# Reshaping a minibinder for a bacterial SnoaL-like protein

An arginine projects from a strand of the target, a bacterial SnoaL-like domain-containing protein, in a site it shares with tyrosines, glutamates and several loop residues. The binder is a 94-residue miniprotein that meets this site mainly through its first two helices.

Target sequence: MDGTHEGIVQAFRSRGFRPVYETSAITILTHPDHPGVEVRVGTVYVVIERDGREIYRIHHDRFDMAEALRRLGDPTTSPSSGTAESGEYT

Starting binder sequence: SSEEELEELSEEEQEALINEFRQFLEEMKQRIRELRARAEEEDDEEAEELIEELIERHKEIAEKERRTLKSMAPDAIDAIDKLYENFVEEIEED

All structures and binding outcomes here are computed predictions; none comes from an assay. Each trial makes swaps in the parent sequence, meaning the best binder so far.

## E27P and M28I

Problem. Does E27P with M28I cost anything in predicted binding?

Solution. Yes, a great deal. In the binder's first helix, Glu27 hydrogen-bonds to target Ser24 and Met28 rests against target Tyr21. The variant cannot be placed reliably. Proline may disrupt the helix, though the swaps are not separated. Both are dropped.

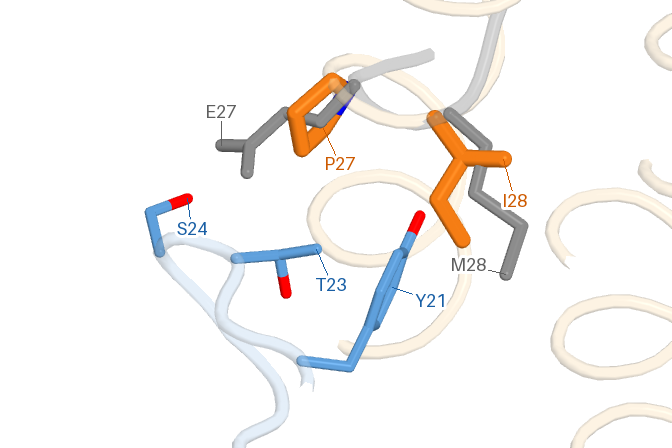
E27P and M28I overlaid on the parent pose, with old side chains gray, new ones orange, and target Tyr21, Thr23 and Ser24 blue. The close-ups each come from a single predicted structure, whose polar contacts are dashed; the description keeps to bonds found in a majority of the models.

## R31Y

Problem. State whether R31Y is favourable or unfavourable for predicted binding.

Solution. Strongly unfavourable. Binder Arg31, in the first helix, hydrogen-bonds to the backbone of target Glu22. With tyrosine, no trustworthy complex emerges, perhaps because a rigid ring cannot match arginine's flexible reach. Arg31 stays.

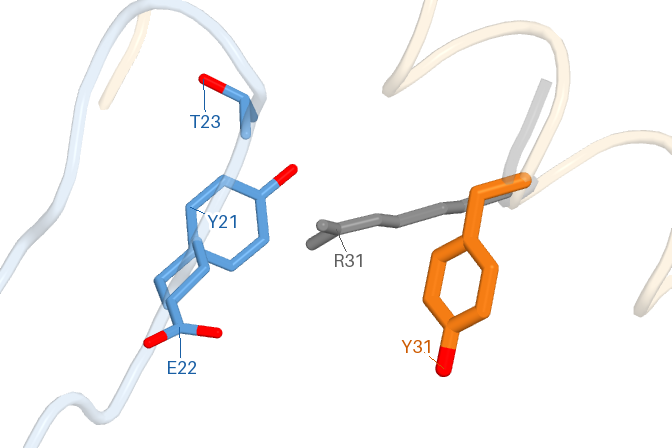
R31Y overlaid on the parent pose beside target Tyr21, Glu22 and Thr23.

## T68L and M72G

Problem. Is modelled binding enhanced by T68L with M72G?

Solution. Yes, enhanced. In the binder's second helix, Thr68 hydrogen-bonds to target Arg40, whereas Leu68 lies against target Val47 and makes a backbone hydrogen bond with target Arg57. Binder Gly72 gives up methionine's packing against target Tyr45 and Arg57 for a backbone hydrogen bond to that tyrosine. Binder Glu20 also gains a salt bridge to target Arg40. That bridge or the new nonpolar contact may explain the gain. Both swaps are carried forward.

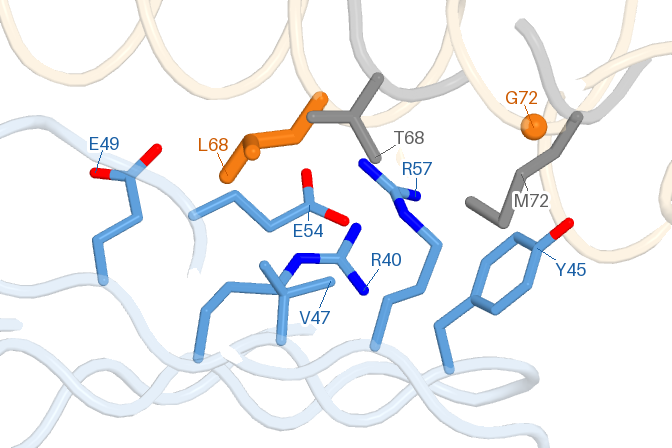
T68L and M72G among target Arg40, Tyr45, Val47 and Arg57.

## E27D and R31M

Problem. Is E27D with R31M predicted to bind better than, worse than or the same as the parent sequence?

Solution. Worse. Binder Asp27 keeps the hydrogen bonds to target Ser24 but no longer packs against it. Binder Met31 touches target Tyr21 but cannot donate arginine's hydrogen bond to the target Glu22 backbone. Binder Glu20 also loses its salt bridge. Any of these losses could matter, and neither swap is kept.

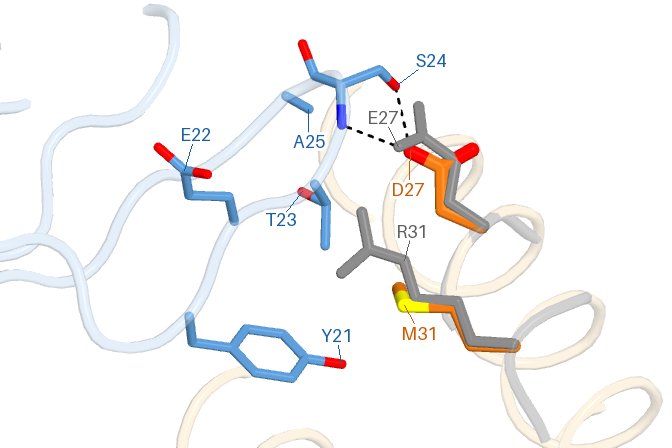
E27D and R31M beside target Tyr21 through Ala25, with the parent overlaid on the new pose.

## E65Q

Problem. Does E65Q weaken or strengthen the binder's predicted grip?

Solution. It weakens it sharply. Binder Glu65, in the second helix, contacts target Ile26 and forms a salt bridge with target Arg40. Glutamine is similar in size but neutral, and the variant finds no dependable placement. The charge may matter in this particular parent sequence, but there are no new contacts to confirm that. The swap is discarded.

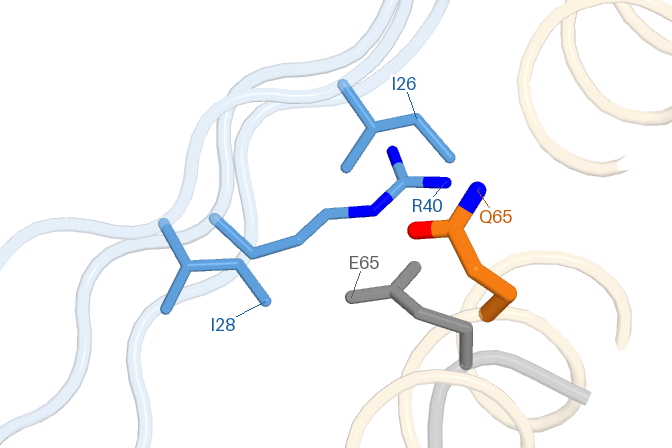
E65Q overlaid on the parent pose near target Ile26, Ile28 and Arg40.

## I51L and S71R

Problem. Does I51L with S71R cost any computed binding?

Solution. No, it holds about level. Binder position 51 has no lasting target contact with either side chain. Further along the second helix, Arg71 trades serine's hydrogen bond to target Arg57 for salt bridges to target Glu49 and Glu54, while binder Glu20 loses packing against target Thr43. The changes may offset one another. The parent sequence stands.

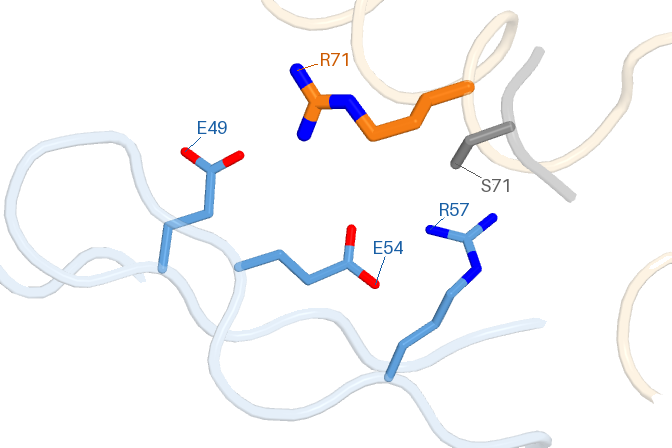
S71R with target Glu49, Glu54 and Arg57.

## L9W and A16S

Problem. State whether L9W with A16S is favourable or unfavourable for modelled binding.

Solution. Unfavourable. Leu9, in a binder loop, sits against target His59, which the bulkier tryptophan only grazes. In the binder's first helix, Ser16 loses alanine's faint contact with target Thr43 and Val44. Either loosening could be responsible, and both swaps are dropped.

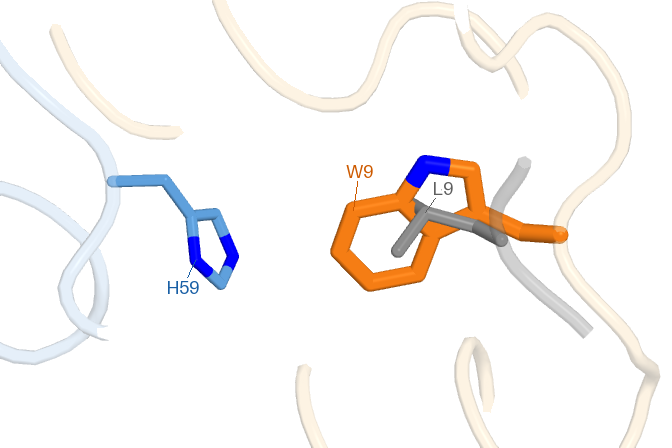
L9W beside target His59, with the parent overlaid on the new pose.

## L9P

Problem. Is predicted binding enhanced by L9P?

Solution. Yes, it is. Binder Pro9 leaves target His59 and only brushes target Tyr45, but binder Glu7 gains a salt bridge to target Arg62 and binder Glu13 a hydrogen bond to target His59. Proline restricts the backbone, so it may hold the loop in a shape that suits these neighbours. L9P joins the parent sequence.

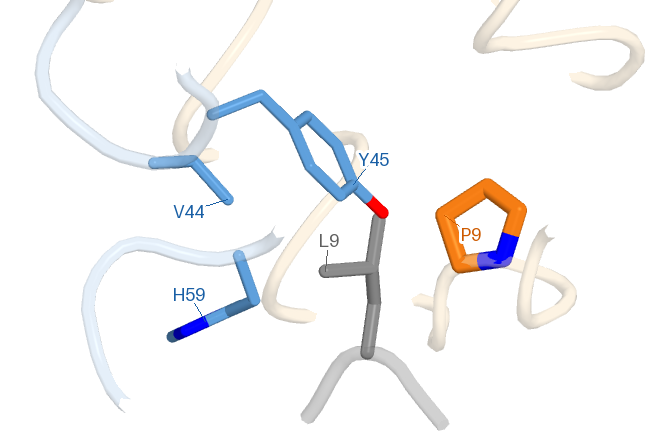
L9P with target Val44, Tyr45 and His59.

## S71R and G72M

Problem. Is S71R with G72M better, worse or the same for computed binding?

Solution. Better. Binder Gly72 scarcely reaches target Arg57, while the restored methionine lies against both it and target Tyr45. Binder Arg71 replaces serine's hydrogen bond with a salt bridge to target Glu54, despite approaching the positive Arg57. Since S71R made little difference alongside I51L, methionine's packing is a plausible cause, though it is not tested alone. Both swaps are kept.

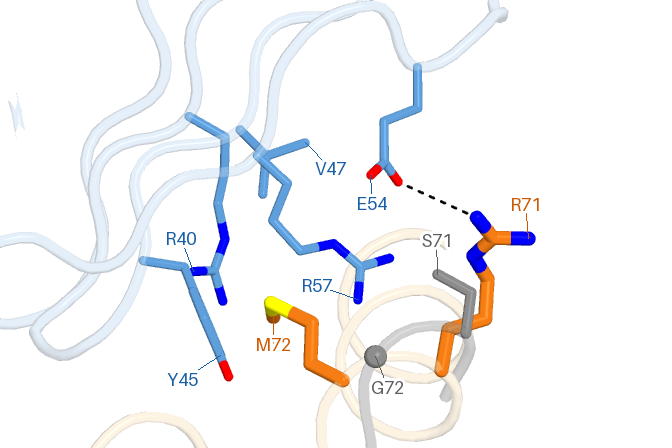
S71R and G72M among target Tyr45, Glu54 and Arg57.

## F24Y

Problem. Is F24Y expected to weaken or strengthen the binder's grip?

Solution. To weaken it. Either ring at this position in the binder's first helix nestles among target Tyr21, Thr23 and Ile26, but the variant loses packing between binder Glu65 and target Arg40. The added hydroxyl may fit poorly in this largely nonpolar patch. Phe24 remains.

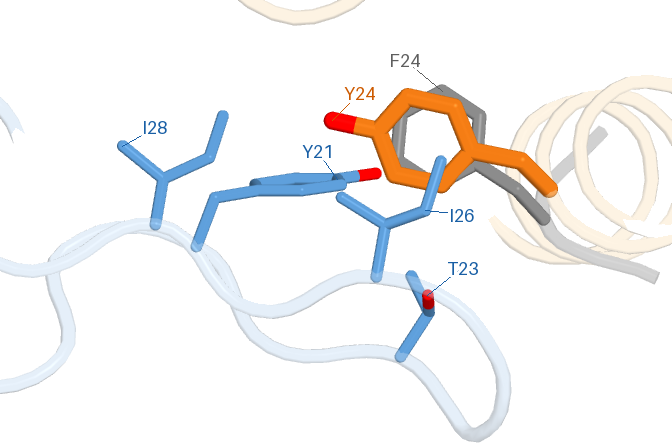
F24Y against target Tyr21, Thr23, Ile26 and Ile28.

## L17I and E20W

Problem. Is there a predicted binding cost to L17I with E20W?

Solution. Yes, a large one. In the binder's first helix, Leu17 covers target Val44 and Tyr45, while Glu20 pairs with target Arg40 and hydrogen-bonds to the side chain and backbone of target Thr43. The variant has no credible docked position. Tryptophan cannot reproduce that carboxylate network, although branched isoleucine may also hurt. Neither is retained.

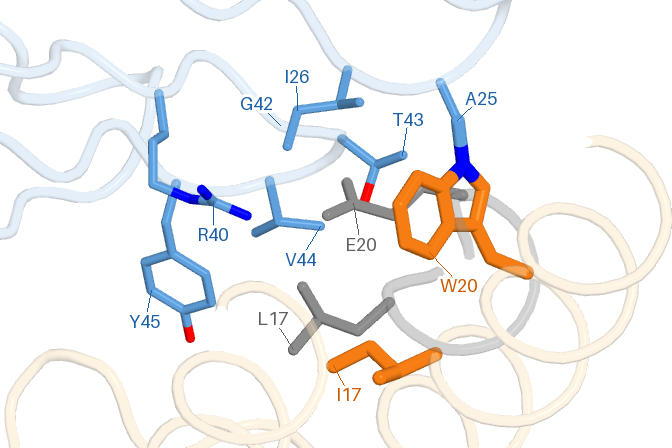
L17I and E20W near target Arg40, Thr43, Val44 and Tyr45.

## H58F

Problem. State whether H58F is favourable or unfavourable for computed binding.

Solution. Unfavourable. Both rings reach from the binder's second helix to target Tyr21, and binder Pro9 even gains packing against target Tyr45, so the contacts do not explain the decline. Histidine's polarity may matter, since it hydrogen-bonds to that Tyr21 in the starting design. Binder His58 stays.

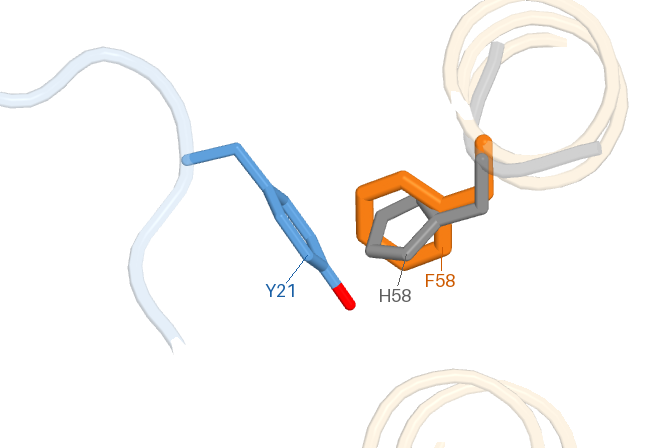
H58F beside target Tyr21.

## E20R and E27D

Problem. Does E20R with E27D enhance modelled binding?

Solution. No, it is greatly diminished. Binder Arg20 still bonds to the backbone of target Thr43 but loses the bond to its side chain and the salt bridge to target Arg40. Binder Asp27 retains only its hydrogen bond to the target Ser24 side chain, and the whole binder shifts. Reversing a charge near the target's arginine is a likely contributor. Both swaps are rejected.

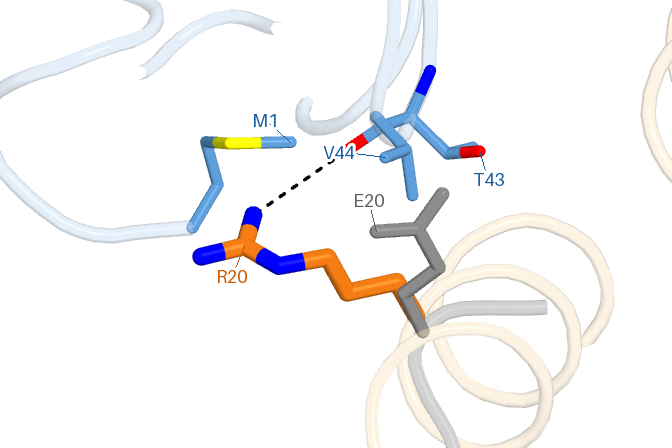
E20R near target Met1, Thr43 and Val44, with the parent overlaid on the new pose.

## E13D, E65Q and N86T

Problem. With E13D, E65Q and N86T, is predicted binding better, worse or the same?

Solution. Better. Binder Asp13 keeps glutamate's contacts with target Val44 and His59. Binder Gln65 still rests against target Ile26 and Arg40, with a hydrogen bond replacing the salt bridge. Position 86, in the binder's third helix, has no consistent target contact either way, and binder Glu20 gains packing against target Ala25.

These small changes do not single out a cause. E65Q alone fares very poorly in an earlier parent sequence, so its effect appears to depend on context. All three swaps are carried forward.

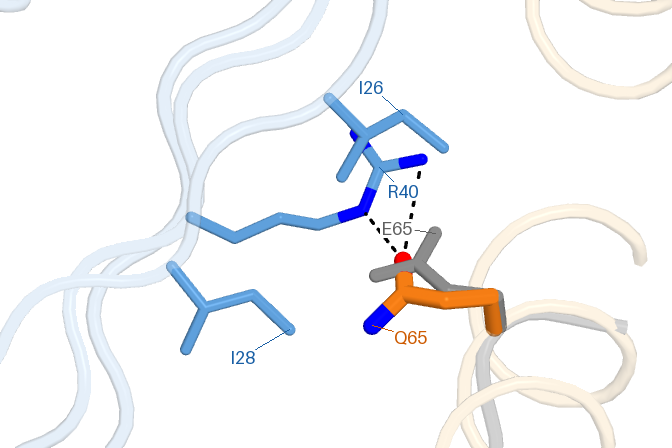
E65Q with target Ile26, Ile28 and Arg40.

## R71Q

Problem. Does R71Q weaken or strengthen the modelled grip?

Solution. Neither; it is essentially unchanged. Binder Arg71 now forms a salt bridge with target Glu49, whereas glutamine merely skims target Arg57. This suggests the bridge adds little overall. Arg71 is left in place.

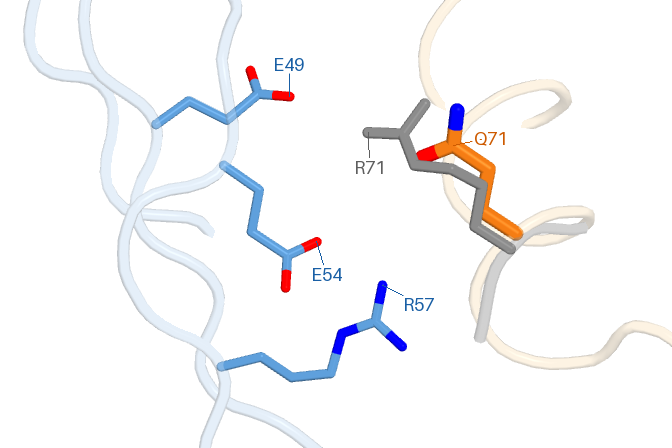
R71Q near target Glu49, Glu54 and Arg57.

## E7K and L68E

Problem. Does E7K with L68E cost anything in predicted binding?

Solution. Yes, much is lost. Binder Lys7 forfeits the salt bridge to target Arg62. Binder Leu68 here only lightly meets target Arg40 and Glu49. Its replacement touches target Val47 and pairs with Arg40, but brings negative charge close to target Glu49 and Glu54. Binder Glu20 loses its own bridge to Arg40, and binder Lys64 comes near that like charge. The new pairing probably cannot repay these costs. Neither swap is adopted.

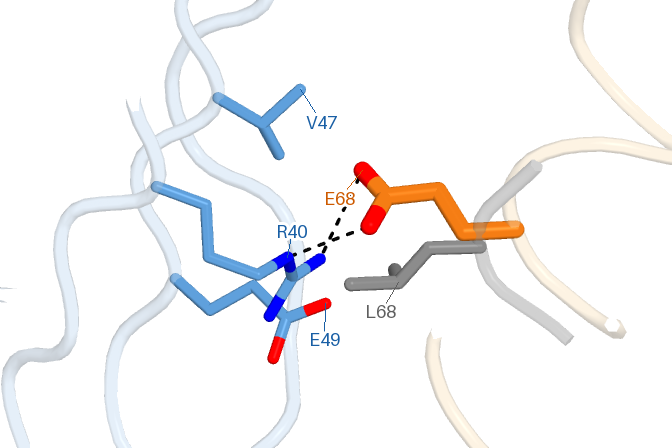
L68E among target Arg40, Val47 and Glu49.

## F24L and Q65K

Problem. State whether F24L with Q65K is favourable or unfavourable for expected binding.

Solution. Strongly unfavourable. Binder Leu24 reaches target Thr23 and Ile26 but, unlike phenylalanine, misses Tyr21. Binder Lys65 loses glutamine's contacts with target Ile26 and Arg40, and binder Glu20 lets go of the same residues. Reduced packing and repulsion between lysine and arginine may both contribute. The parent sequence is unchanged.

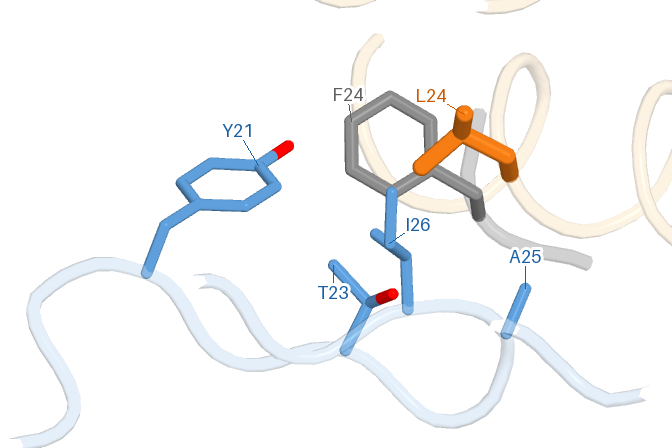
F24L with target Tyr21, Thr23, Ala25 and Ile26.

## E27D and I80V

Problem. Is computed binding enhanced by E27D with I80V?

Solution. No, diminished. Binder Asp27 preserves the hydrogen bonds to target Ser24 but loses packing there, and binder His58 loses a hydrogen bond to target Tyr21. Position 80, in the binder's third helix, has no persistent target contact before or after. Aspartate may be too short, though valine could act through the binder's fold. Both swaps are dropped.

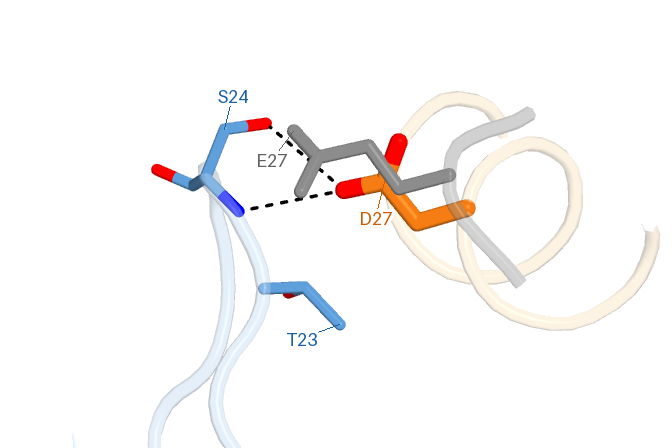
E27D beside target Thr23 and Ser24.

## The resulting design

The best design carries L9P, E13D, E65Q, T68L, S71R and N86T, with Met72 restored. It is predicted to bind far better than the starting design, and its interface is modelled with confidence.

Final binder sequence: SSEEELEEPSEEDQEALINEFRQFLEEMKQRIRELRARAEEEDDEEAEELIEELIERHKEIAEKQRRLLKRMAPDAIDAIDKLYETFVEEIEED

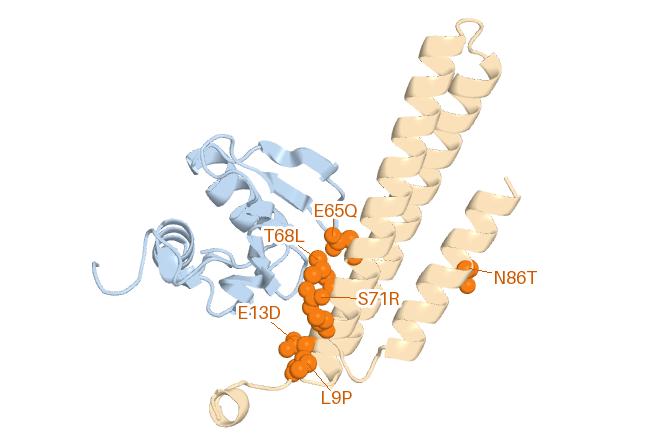
The final complex, with the target pale blue, the binder pale orange and side chains that differ from the start as orange spheres.

## What this target wants from a binder

Around target Arg40, the predictions favour binder Glu20, which also hydrogen-bonds to target Thr43, and a hydrogen-bond acceptor at binder position 65: glutamate or, in a suitable context, glutamine. Along target Tyr21 to Ser24, they favour the binder's plain aromatic Phe24, polar aromatic His58, long acidic Glu27 and hydrogen-bond donor Arg31.

Near target Val44, Tyr45 and Val47, the preferred designs have nonpolar binder residues: Leu17, Leu68 and Met72. They also have proline at binder position 9, with acids at 7 and 13 facing target Arg62 and His59. Binder position 71 appears tolerant.

The predictions disfavour tyrosine at binder positions 24 and 31 and phenylalanine at 58. Less certainly, because these swaps come paired with others, they argue against proline or aspartate at 27, tryptophan at 9 or 20, positive charge at 7, 20 or 65, and negative charge at 68. A new salt bridge is no guarantee of a predicted gain, so weigh it against nearby like charges and the contacts it displaces.